The target is a heavy-metal-associated domain-containing protein from Actinomycetes.

Target sequence: MIETRHTVLGMVCSHCADIVGEEIGRVPGVTDVRVDIAAETVVVRADRPVPRAHIHAAVEEAGYTPGPPPPEPPATPRS

Starting antibody Fv, with heavy (HC) and light (LC) chains each numbered sequentially: VH: EVQLVESGGGLVQPGGSLRLSCAASGFTSSYRPMHWVRQAPGKGLEWVASIEPLKGTTSYADSVKGRFTISADTSKNTAYLQMNSLRAEDTAVYYCAREIAEREGNIISYSKSLYWGQGTLVTVSS VL: DIQMTQSPSSLSASVGDRVTITCRASQSDIGSVAWYQQKPGKAPKLLIYSASTLQSGVPSRFSGSRSGTDFTLTISSLQPEDFATYYCQQEYTDPLTFGQGTKVEIK

Here is the predicted structure of the unmutated complex.
């Protein structure tokens, strides 16, 4: 399972999150989408790498603007 | 609390019609896809139809195309299955199922796994 | 359409046994799988999603794994409340497709 993090500008409400979540969820290989409205961040889970261009296209199809990649959160090592 | 309540099942003769309803409450989003999945007595789960309410996209199993129509009313958070030209092989418990969206504060999680209603029995018999 | 082939169709096991159920996808491009438990007269209940993530409230004796197009549900120590029918569901594309089910019976 692979996670990638993306910035989606202009999400101000849960309705925005629904539209973004539905469009990203249609991208082949995507199994889960987590939208953080306050952070303007989307975490995408997939079984294989999904090209960022595919996620960007889905964000634009939803009517929103992809932003710069968010900073990678500190690694949380778990044995 | 999340609930899906199916209604409209019953006994009908071959060639007849029924309309199933699936009322949703407590869900975070009215835009998640809704599905009808049926289970014939003693058999496994069979997907029947789906609707994605955001774009209105519908899809159907080959066994029901042309006879069944799925629809949704997002203002009522309800999905419907219009079943026409019913056949004995349509006899089943019909479940509605909704793709899960869960909210915790400002975070909303979307997955393709399903929350299920309790089902409504449709019997097609002379 | 993605076909999901479940095996075995049924099995008998004793309380405490390790039980393994396999679901094989017809395509290598499948994203992931959910696992459901269904008891007689009840709706299916979600156990595992994204192949290996345990749903909240599900006992830790349930686990899921993936190897290529093979997905596995494991019950590490079977309990009396675990006999039921189990279904896999592909989480990748429409139309949704399910395995044919595996009935787990206690000896």
């Amino acid at each position: 399972m692979i996670e990638t993090r993306h910035t989606v500008l202009g999400m101000v409400c849960s309705h925005c999150a629904d539209i973004v979540g539905e469009e990203i969820g249609r991208v082949p290989g995507v199994t889960d989408v987590r939208v953080d409205i306050a952070a303007e961040t989307v975490v995408v889970r997939a079984d294989r790498p999904v090209p960022r261009a595919h996620i960007h296209a889905a964000v634009e199809e939803a009517g929103y603007t992809p932003g710069p990649p968010p900073p990678e959160p500190p690694a949380t090592p778990r044995s | 609390e999340v609930q899906l309540v199916e209604s409209g099942g019953g006994l009908v003769q071959p060639g007849g019609s029924l309309r199933l309803s699936c009322a949703a409450s407590g869900f975070t989003s009215s835009y998640r896809p809704m599905h009808w999945v049926r289970q014939a007595p003693g058999k496994g789960l069979e997907w029947v139809a789906s609707i994605e309410p955001l774009k209105g996209t519908t899809s159907y199993a080959d066994s029901v195309k042309g006879r069944f129509t799925i629809s949704a009313d997002t203002s009522k958070n309800t999905a419907y299955l219009q079943m026409n030209s019913l056949r004995a092989e349509d006899t089943a418990v019909y479940y509605c199922a909704r793709e899960i969206a869960e909210r915790e504060g400002n975070i909303i999680s979307y997955s393709k796994s399903l929350y299920w209603g309790q089902g409504t029995l449709v019997t097609v018999s002379s | 359409d993605i076909q999901m082939t479940q095996s075995p169709s049924s099995l008998s096991a004793s309380v405490g046994d390790r039980v393994t159920i396999t679901c094989r996808a017809s395509q290598s491009d499948i994203g992931s799988v959910a696992w459901y438990q269904q008891k007689p007269g009840k709706a299916p209940k979600l156990l595992i999603y994204s192949a290996s993530t345990l749903q909240s409230g599900v006992p830790s004796r349930f686990s899921g794994s993936r190897s290529g197009t093979d997905f596995t549900l494991t019950i590490s120590s079977l309990q009396p409340e675990d006999f039921a029918t189990y279904y896999c569901q592909q989480e990748y594309t429409d139309p949704l497709t399910f395995g044919q089910g595996t009935k787990v019976e206690i000896k």

All structures and binding effects described here are predicted by computation rather than measured in the laboratory.

## Mutant 1: CDR-H3

The model suggests that HC R103T + HC S109G + HC S111N leaves affinity far lower than in the starting design. HC 103 gives up a glancing contact with target S14, while HC 109 and 111 stay marginal beside target residues 31–34. Elsewhere, HC R32 stops packing on target E22, and LC D29 loses its salt bridge to target R48. These indirect losses may matter, as may the flexibility of glycine. The start remains the working design, which changes only when a mutant improves on it.

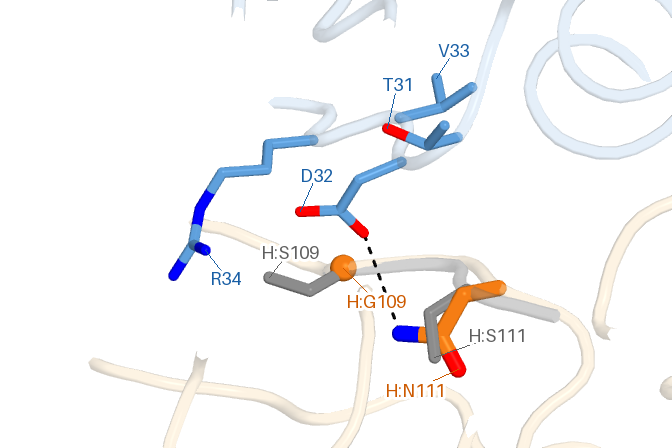
HC S109G + HC S111N beside target T31, D32, V33 and R34, with old side chains gray, new ones orange and target residues blue. Only one of the repeated predictions is pictured each time, with dashes for its possible hydrogen bonds; the text counts only contacts that most of the models share.

## Mutant 2: HC 108 and 110

Introduced into the binder, HC I108V + HC Y110F lowers predicted affinity. Both positions keep their backbone hydrogen bonds, to target V35 and V33 respectively, pairing with the target's strand. However, the shorter valine no longer packs on target S14. Phenylalanine retains most of the ring's packing but, lacking a hydroxyl, loses the hydrogen bonds to target A17 and D18. Either loss could be responsible.

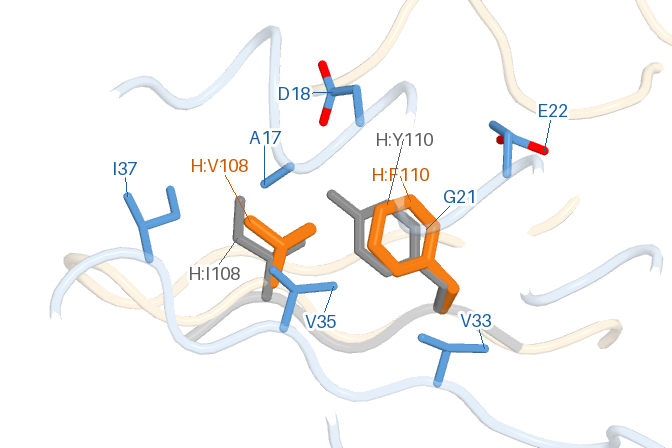
HC I108V + HC Y110F with target A17, D18, G21, V33 and V35.

## Mutant 3: HC 29 and 108

After HC S29T + HC I108V, the binder is expected to hold the target far more loosely than the working design does. HC T29 packs against target D18 where serine hydrogen-bonded to it, and HC V108 again misses target S14. The salt bridge from HC E52 to target R26 also disappears. The added methyl at HC 29 may disturb the polar contacts along the helix, although its effect is not isolated.

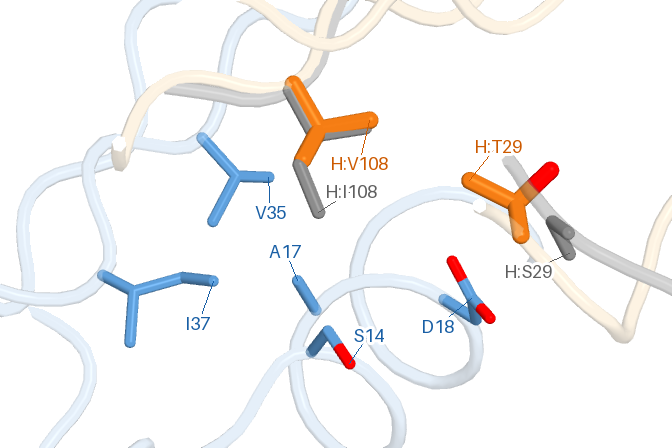
HC S29T + HC I108V near target S14, D18 and V35.

## Mutant 4: CDR-H3 and CDR-L1

For HC N106H + HC K112W + LC S32N, the computed result is a loss of binding relative to the working design. HC H106 keeps the backbone bond to target I37 and adds a hydrogen bond to target D36. HC W112 and LC N32 pack on target G25 and T31, respectively. Against these gains, HC E99 approaches the like-charged target E22 and LC Y92 leaves target G29. The contacts do not clearly explain the decline.

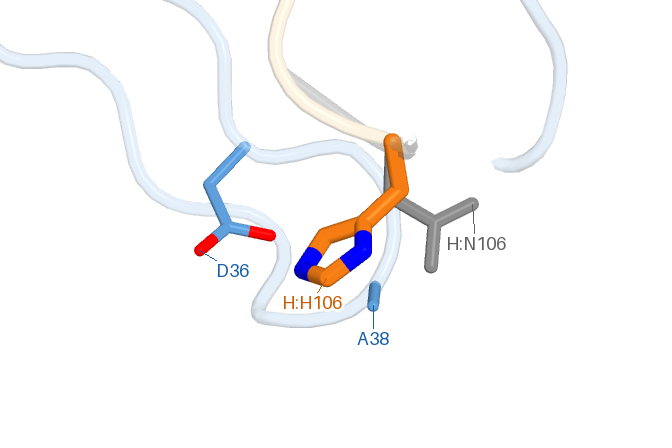
HC N106H beside target D36 and A38.

## Mutant 5: HC 106 and 110

The change is HC N106D + HC Y110H, and the predicted hold on the target is far looser. No reliable bound structure emerges, so new contacts cannot be assigned. In the working design, HC Y110 lies between the target's helix and strand, packing on A17, D18, G21, V33 and V35. Histidine may fill this space poorly, while aspartate at HC 106 could bring negative charge near target D36.

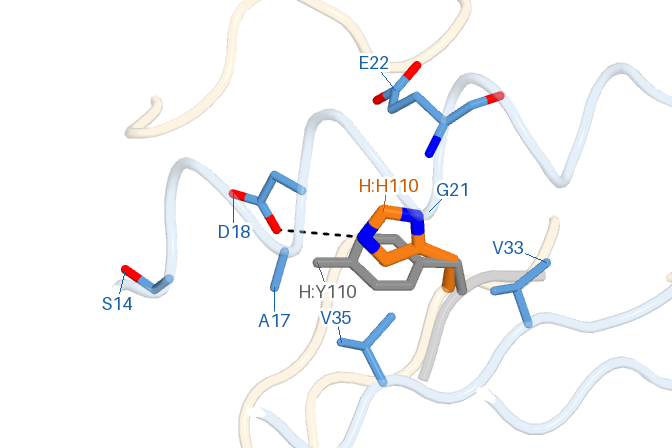
HC Y110H among target A17, D18, G21, V33 and V35.

## Mutant 6: CDR-H1 and CDR-L1

For HC Y31R + HC R32H + LC I30N, predicted binding is much lower. The placement of the binder is again uncertain. The mutations remove the tyrosine that packs on target H15 and the arginine that forms a salt bridge with target E22, whereas LC I30 only grazes target D47. Histidine is mostly uncharged at neutral pH, so it is probably a poor substitute opposite the glutamate.

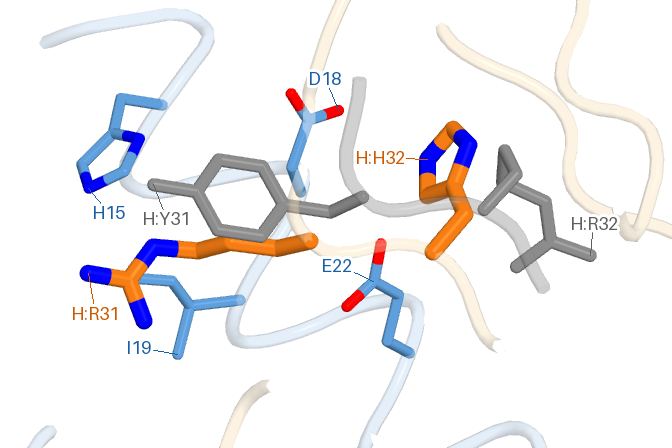
HC Y31R + HC R32H near target H15, D18, I19 and E22.

## Mutant 7: HC 31, LC 28 and LC 92

The model suggests that HC Y31D + LC S28R + LC Y92F leaves affinity far lower than before. HC D31 trades packing on target H15 for a hydrogen bond, but sits near target D18, where repulsion is plausible. LC R28 makes no lasting contact, and LC F92 preserves packing on target P28 and G29. The HC R32 packing and LC D29 salt bridge lost in mutant 1 are missing here too.

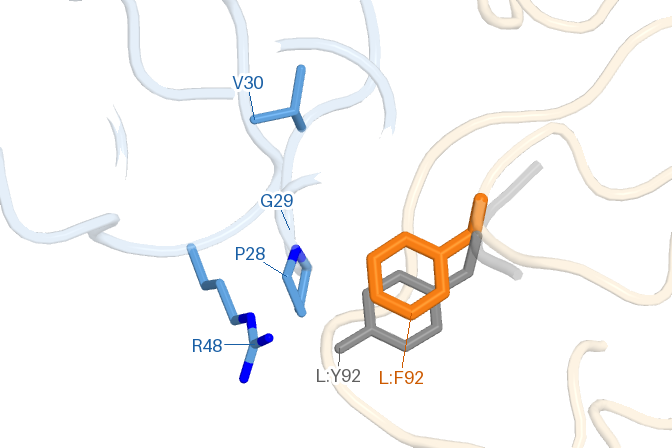
LC Y92F beside target P28, G29, V30 and R48.

## Mutant 8: HC 52 and LC 31

Introducing HC E52S + LC G31V compromises predicted affinity. Serine replaces an unfavorable charge pairing with target E22 by a hydrogen bond, but forfeits the salt bridge to target R26. Two more bridges vanish, from HC R32 to target E22 and from HC K55 to target E61. New packing of LC V31 on target T31 and D47 apparently cannot compensate for the disrupted charge network.

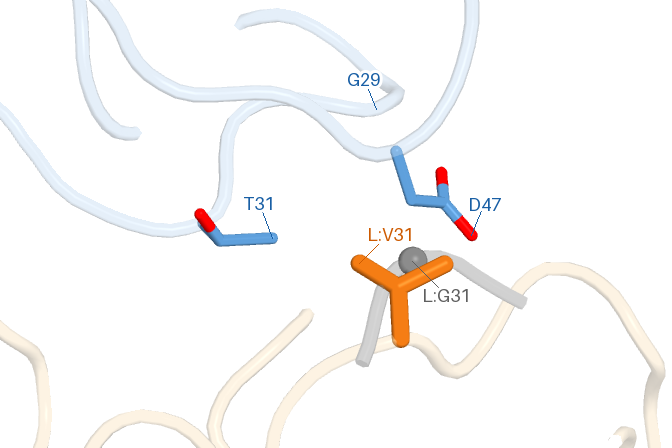
LC G31V beside target G29, T31 and D47.

## Mutant 9: HC 106, 111 and 112

After HC N106K + HC S111L + HC K112Y, the modelled hold is far looser than that of the working design. HC L111 packs on target D32, and HC Y112 packs on target G25, T31 and V33 while hydrogen-bonding to the G21 backbone. Yet HC K106 loses the backbone bond to target I37, and HC I107 leaves target R34. Added bulk at one end of the paired strand seems not to offset fraying at the other.

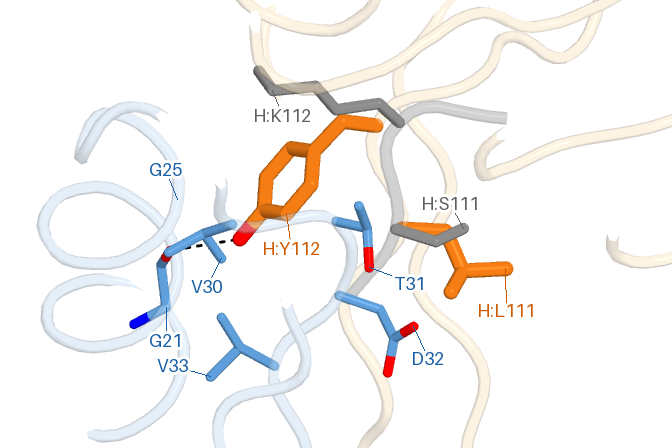
HC S111L + HC K112Y with target G21, G25, T31, D32 and V33.

## Mutant 10: HC 110, HC 112 and LC 32

Binding of HC Y110T + HC K112R + LC S32F is predicted to fall far short of the working design. The complex cannot be modelled with confidence. Of the replaced residues, only HC Y110 has extensive contacts, and threonine is probably too short to span the target's helix and strand. Its two companion mutations may also contribute.

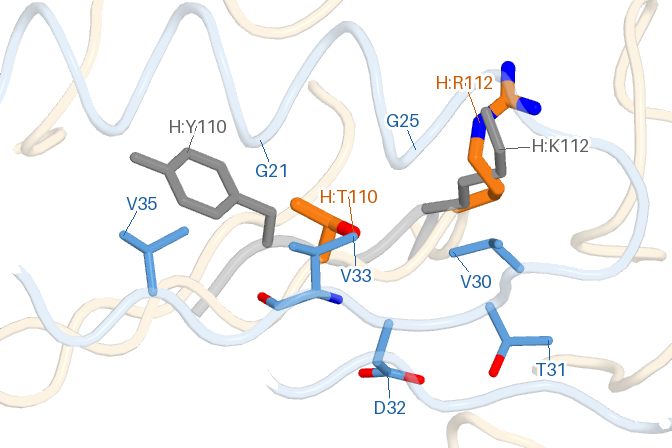
HC Y110T + HC K112R, laid onto the earlier design's pose, near target G21, G25, V33 and V35.

## Mutant 11: HC 111, LC 31 and LC 92

With HC S111D + LC G31A + LC Y92W, the expected hold on the target is much looser. HC D111 places a carboxylate near target D32. LC W92, despite its larger ring, loses the packing on target P28 and G29, and LC A31 remains peripheral. Charge repulsion and poorer ring fit are both plausible causes.

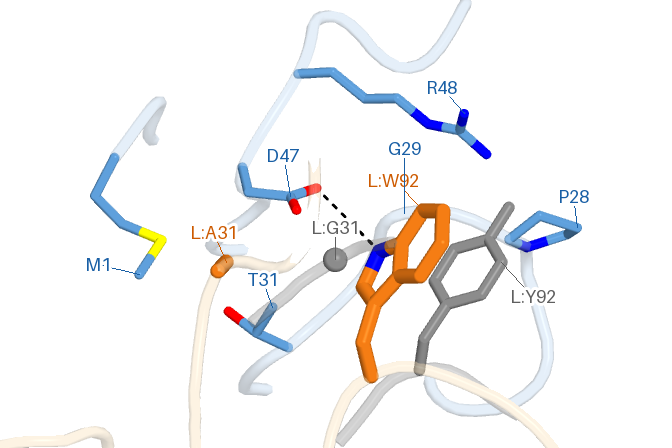
LC G31A + LC Y92W near target P28, G29, T31, D47 and R48.

## Mutant 12: LC 31 and 49

For LC G31R + LC Y49R, predicted binding is lower. LC R31 packs on target D47 and hydrogen-bonds to its backbone, while the framework residue LC R49 gains a salt bridge to target D32. Meanwhile, HC E52 loses its bridge to target R26 and HC E99 nears target E22. The new light-chain contacts may come at the expense of the heavy chain's fit.

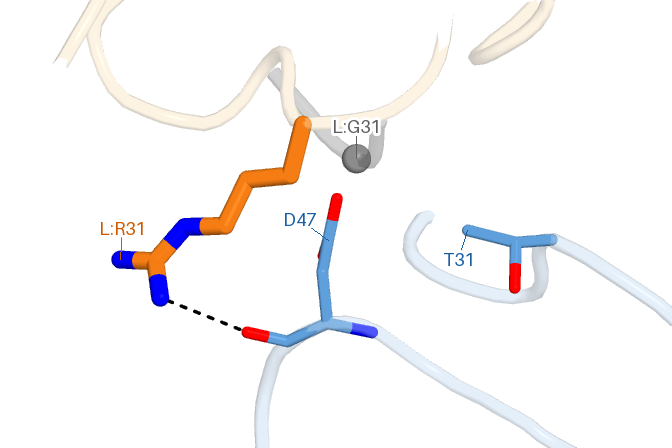
LC G31R beside target T31 and D47.

## Mutant 13: CDR-H2 and CDR-L3

The model suggests that HC P53T + HC K55R + LC E91Q leaves affinity about where it was. HC R55 keeps lysine's salt bridges to target E23 and E61 and adds packing on E61 and R26, although the latter shares its charge. HC T53 has no persistent contact, and LC Q91 only brushes target T31. Gains and costs may cancel, and the working design is unchanged.

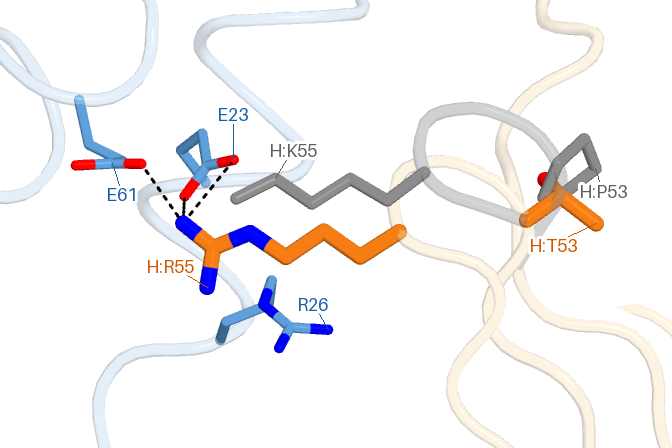
HC P53T + HC K55R with target E23, R26 and E61.

## Mutant 14: HC 55 and 109

Introduced into the binder, HC K55R + HC S109E improves predicted affinity. HC R55 behaves as in mutant 13. Where serine hardly reached the target, HC E109 forms a salt bridge with target R34 and packs on target D32, despite their like charges. Since HC K55R brings no net gain in mutant 13, the new bridge is the likelier cause, although neither mutation is tested alone. Both enter the working design.

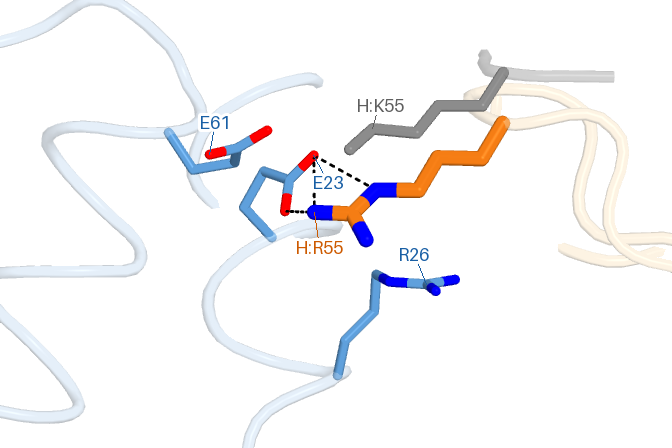
HC K55R with target E23, R26 and E61.

## Mutant 15: CDR-L1

After LC D29I + LC G31S, the binder is predicted to hold on more loosely than the new working design. LC D29, now only skirting target D47 and R48, gives way to an isoleucine with no stable contact. LC S31 retains glycine's backbone hydrogen bond to target D47. Losing a negative charge near target R48 may matter, but these small changes offer no firm explanation.

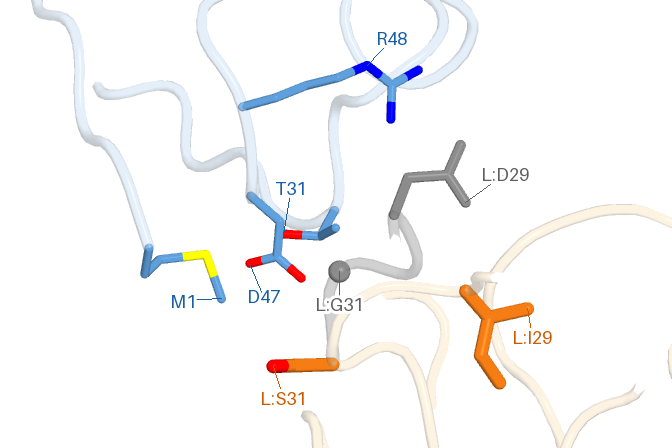
LC D29I + LC G31S near target T31, D47 and R48.

## Mutant 16: HC 54, 55 and 112

For HC L54I + HC R55F + HC K112H, the computed result is a large loss of binding. HC F55 packs on target E23 but cannot form the salt bridges to E23 and E61. HC I54 moves its packing from target E23 to D18, I19 and E22, and HC H112 hydrogen-bonds to the target G25 backbone. Removing two positive charges from this acidic surface probably outweighs the added contacts.

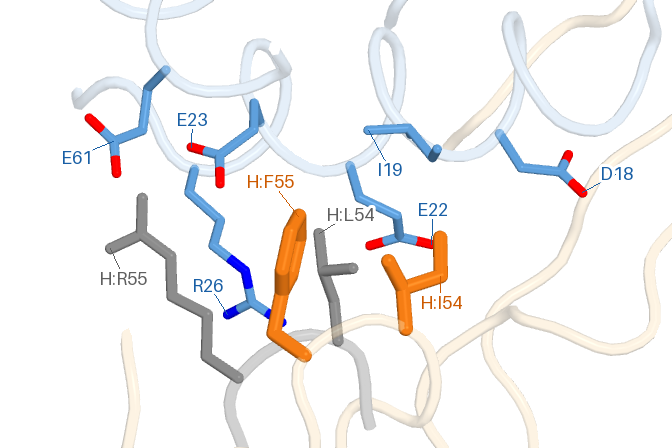
HC L54I + HC R55F near target D18, I19, E22, E23 and E61.

## Mutant 17: HC 52, 107 and 111

With HC E52D + HC I107V + HC S111T, the predicted hold on the target is tighter. The shorter HC D52 keeps the salt bridge to target R26 without approaching target E22, plausibly relieving repulsion. HC V107 still packs on target R34 and D36, and HC T111 stays marginal; both are β-branched residues suited to a strand. CDR-H1 gains hydrogen bonds to target E22 and R26, while contacts with target S14 and H15 and the bridge to E61 are lost. No single mutation can be credited, and all three join the working design.

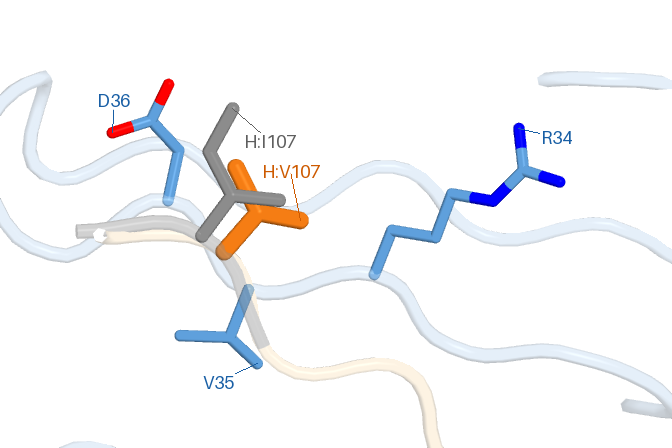
HC I107V beside target R34, V35 and D36.

## Mutant 18: HC 107 and LC 31

For HC V107Y + LC G31N, predicted binding is lower. The binder shifts, with HC Y107 hydrogen-bonding to target E3 and packing on target D32, V33, R34, V43 and R45. HC N106 loses its hold on target I37 and A38, and HC E104 nears the like-charged target D32. LC N31 contributes little. The large ring appears to gain its contacts by displacing the loop.

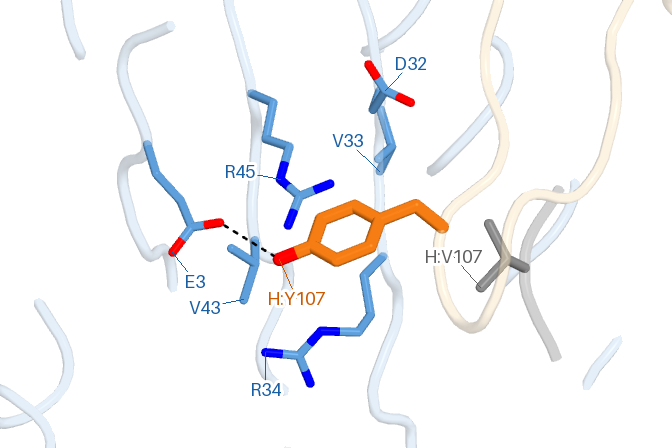
HC V107Y, with the old binder laid onto the new pose, among target E3, D32, R34, V43 and R45.

## What the target asks of a binder

The best design is mutant 17, which carries HC E52D + HC K55R + HC I107V + HC S109E + HC S111T. Its interface is confidently modelled, and its predicted binding is far better than that of the start.

Final sequence: VH: EVQLVESGGGLVQPGGSLRLSCAASGFTSSYRPMHWVRQAPGKGLEWVASIDPLRGTTSYADSVKGRFTISADTSKNTAYLQMNSLRAEDTAVYYCAREIAEREGNVIEYTKSLYWGQGTLVTVSS VL: DIQMTQSPSSLSASVGDRVTITCRASQSDIGSVAWYQQKPGKAPKLLIYSASTLQSGVPSRFSGSRSGTDFTLTISSLQPEDFATYYCQQEYTDPLTFGQGTKVEIK

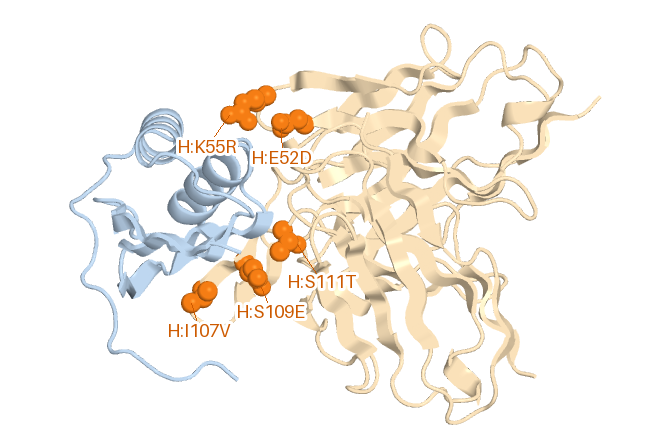
The final complex, with the target pale blue, the binder pale orange and side chains that differ from the start as orange spheres.

The predictions favor a CDR-H3 that pairs with the target's strand, through backbone bonds from HC N106, I108 and Y110 to target I37, V35 and V33. Along this segment they favor a compact hydrophobic residue at HC 107, glutamate at HC 109 opposite target R34, and tyrosine at HC 110, whose ring and hydroxyl reach the helix.

On the helix, they favor complementary charges: HC R32 opposite target E22, a basic residue at HC 55 opposite target E23, and a short acidic residue at HC 52 opposite target R26. HC S29 supplies a hydrogen bond, HC Y31 and L54 supply packing, and LC Y92 rests on target G29 and R48.

The predictions disfavor mutants that remove these charge pairs, replace HC Y110, put aspartate at HC 31 or 111 near the target's acids, or add bulk at HC 107, HC 112 or LC 31. Because mutations always come in combination, these preferences remain inferences. Across the series, extra contacts often accompany weaker predicted binding, particularly when they cost a salt bridge or a backbone bond.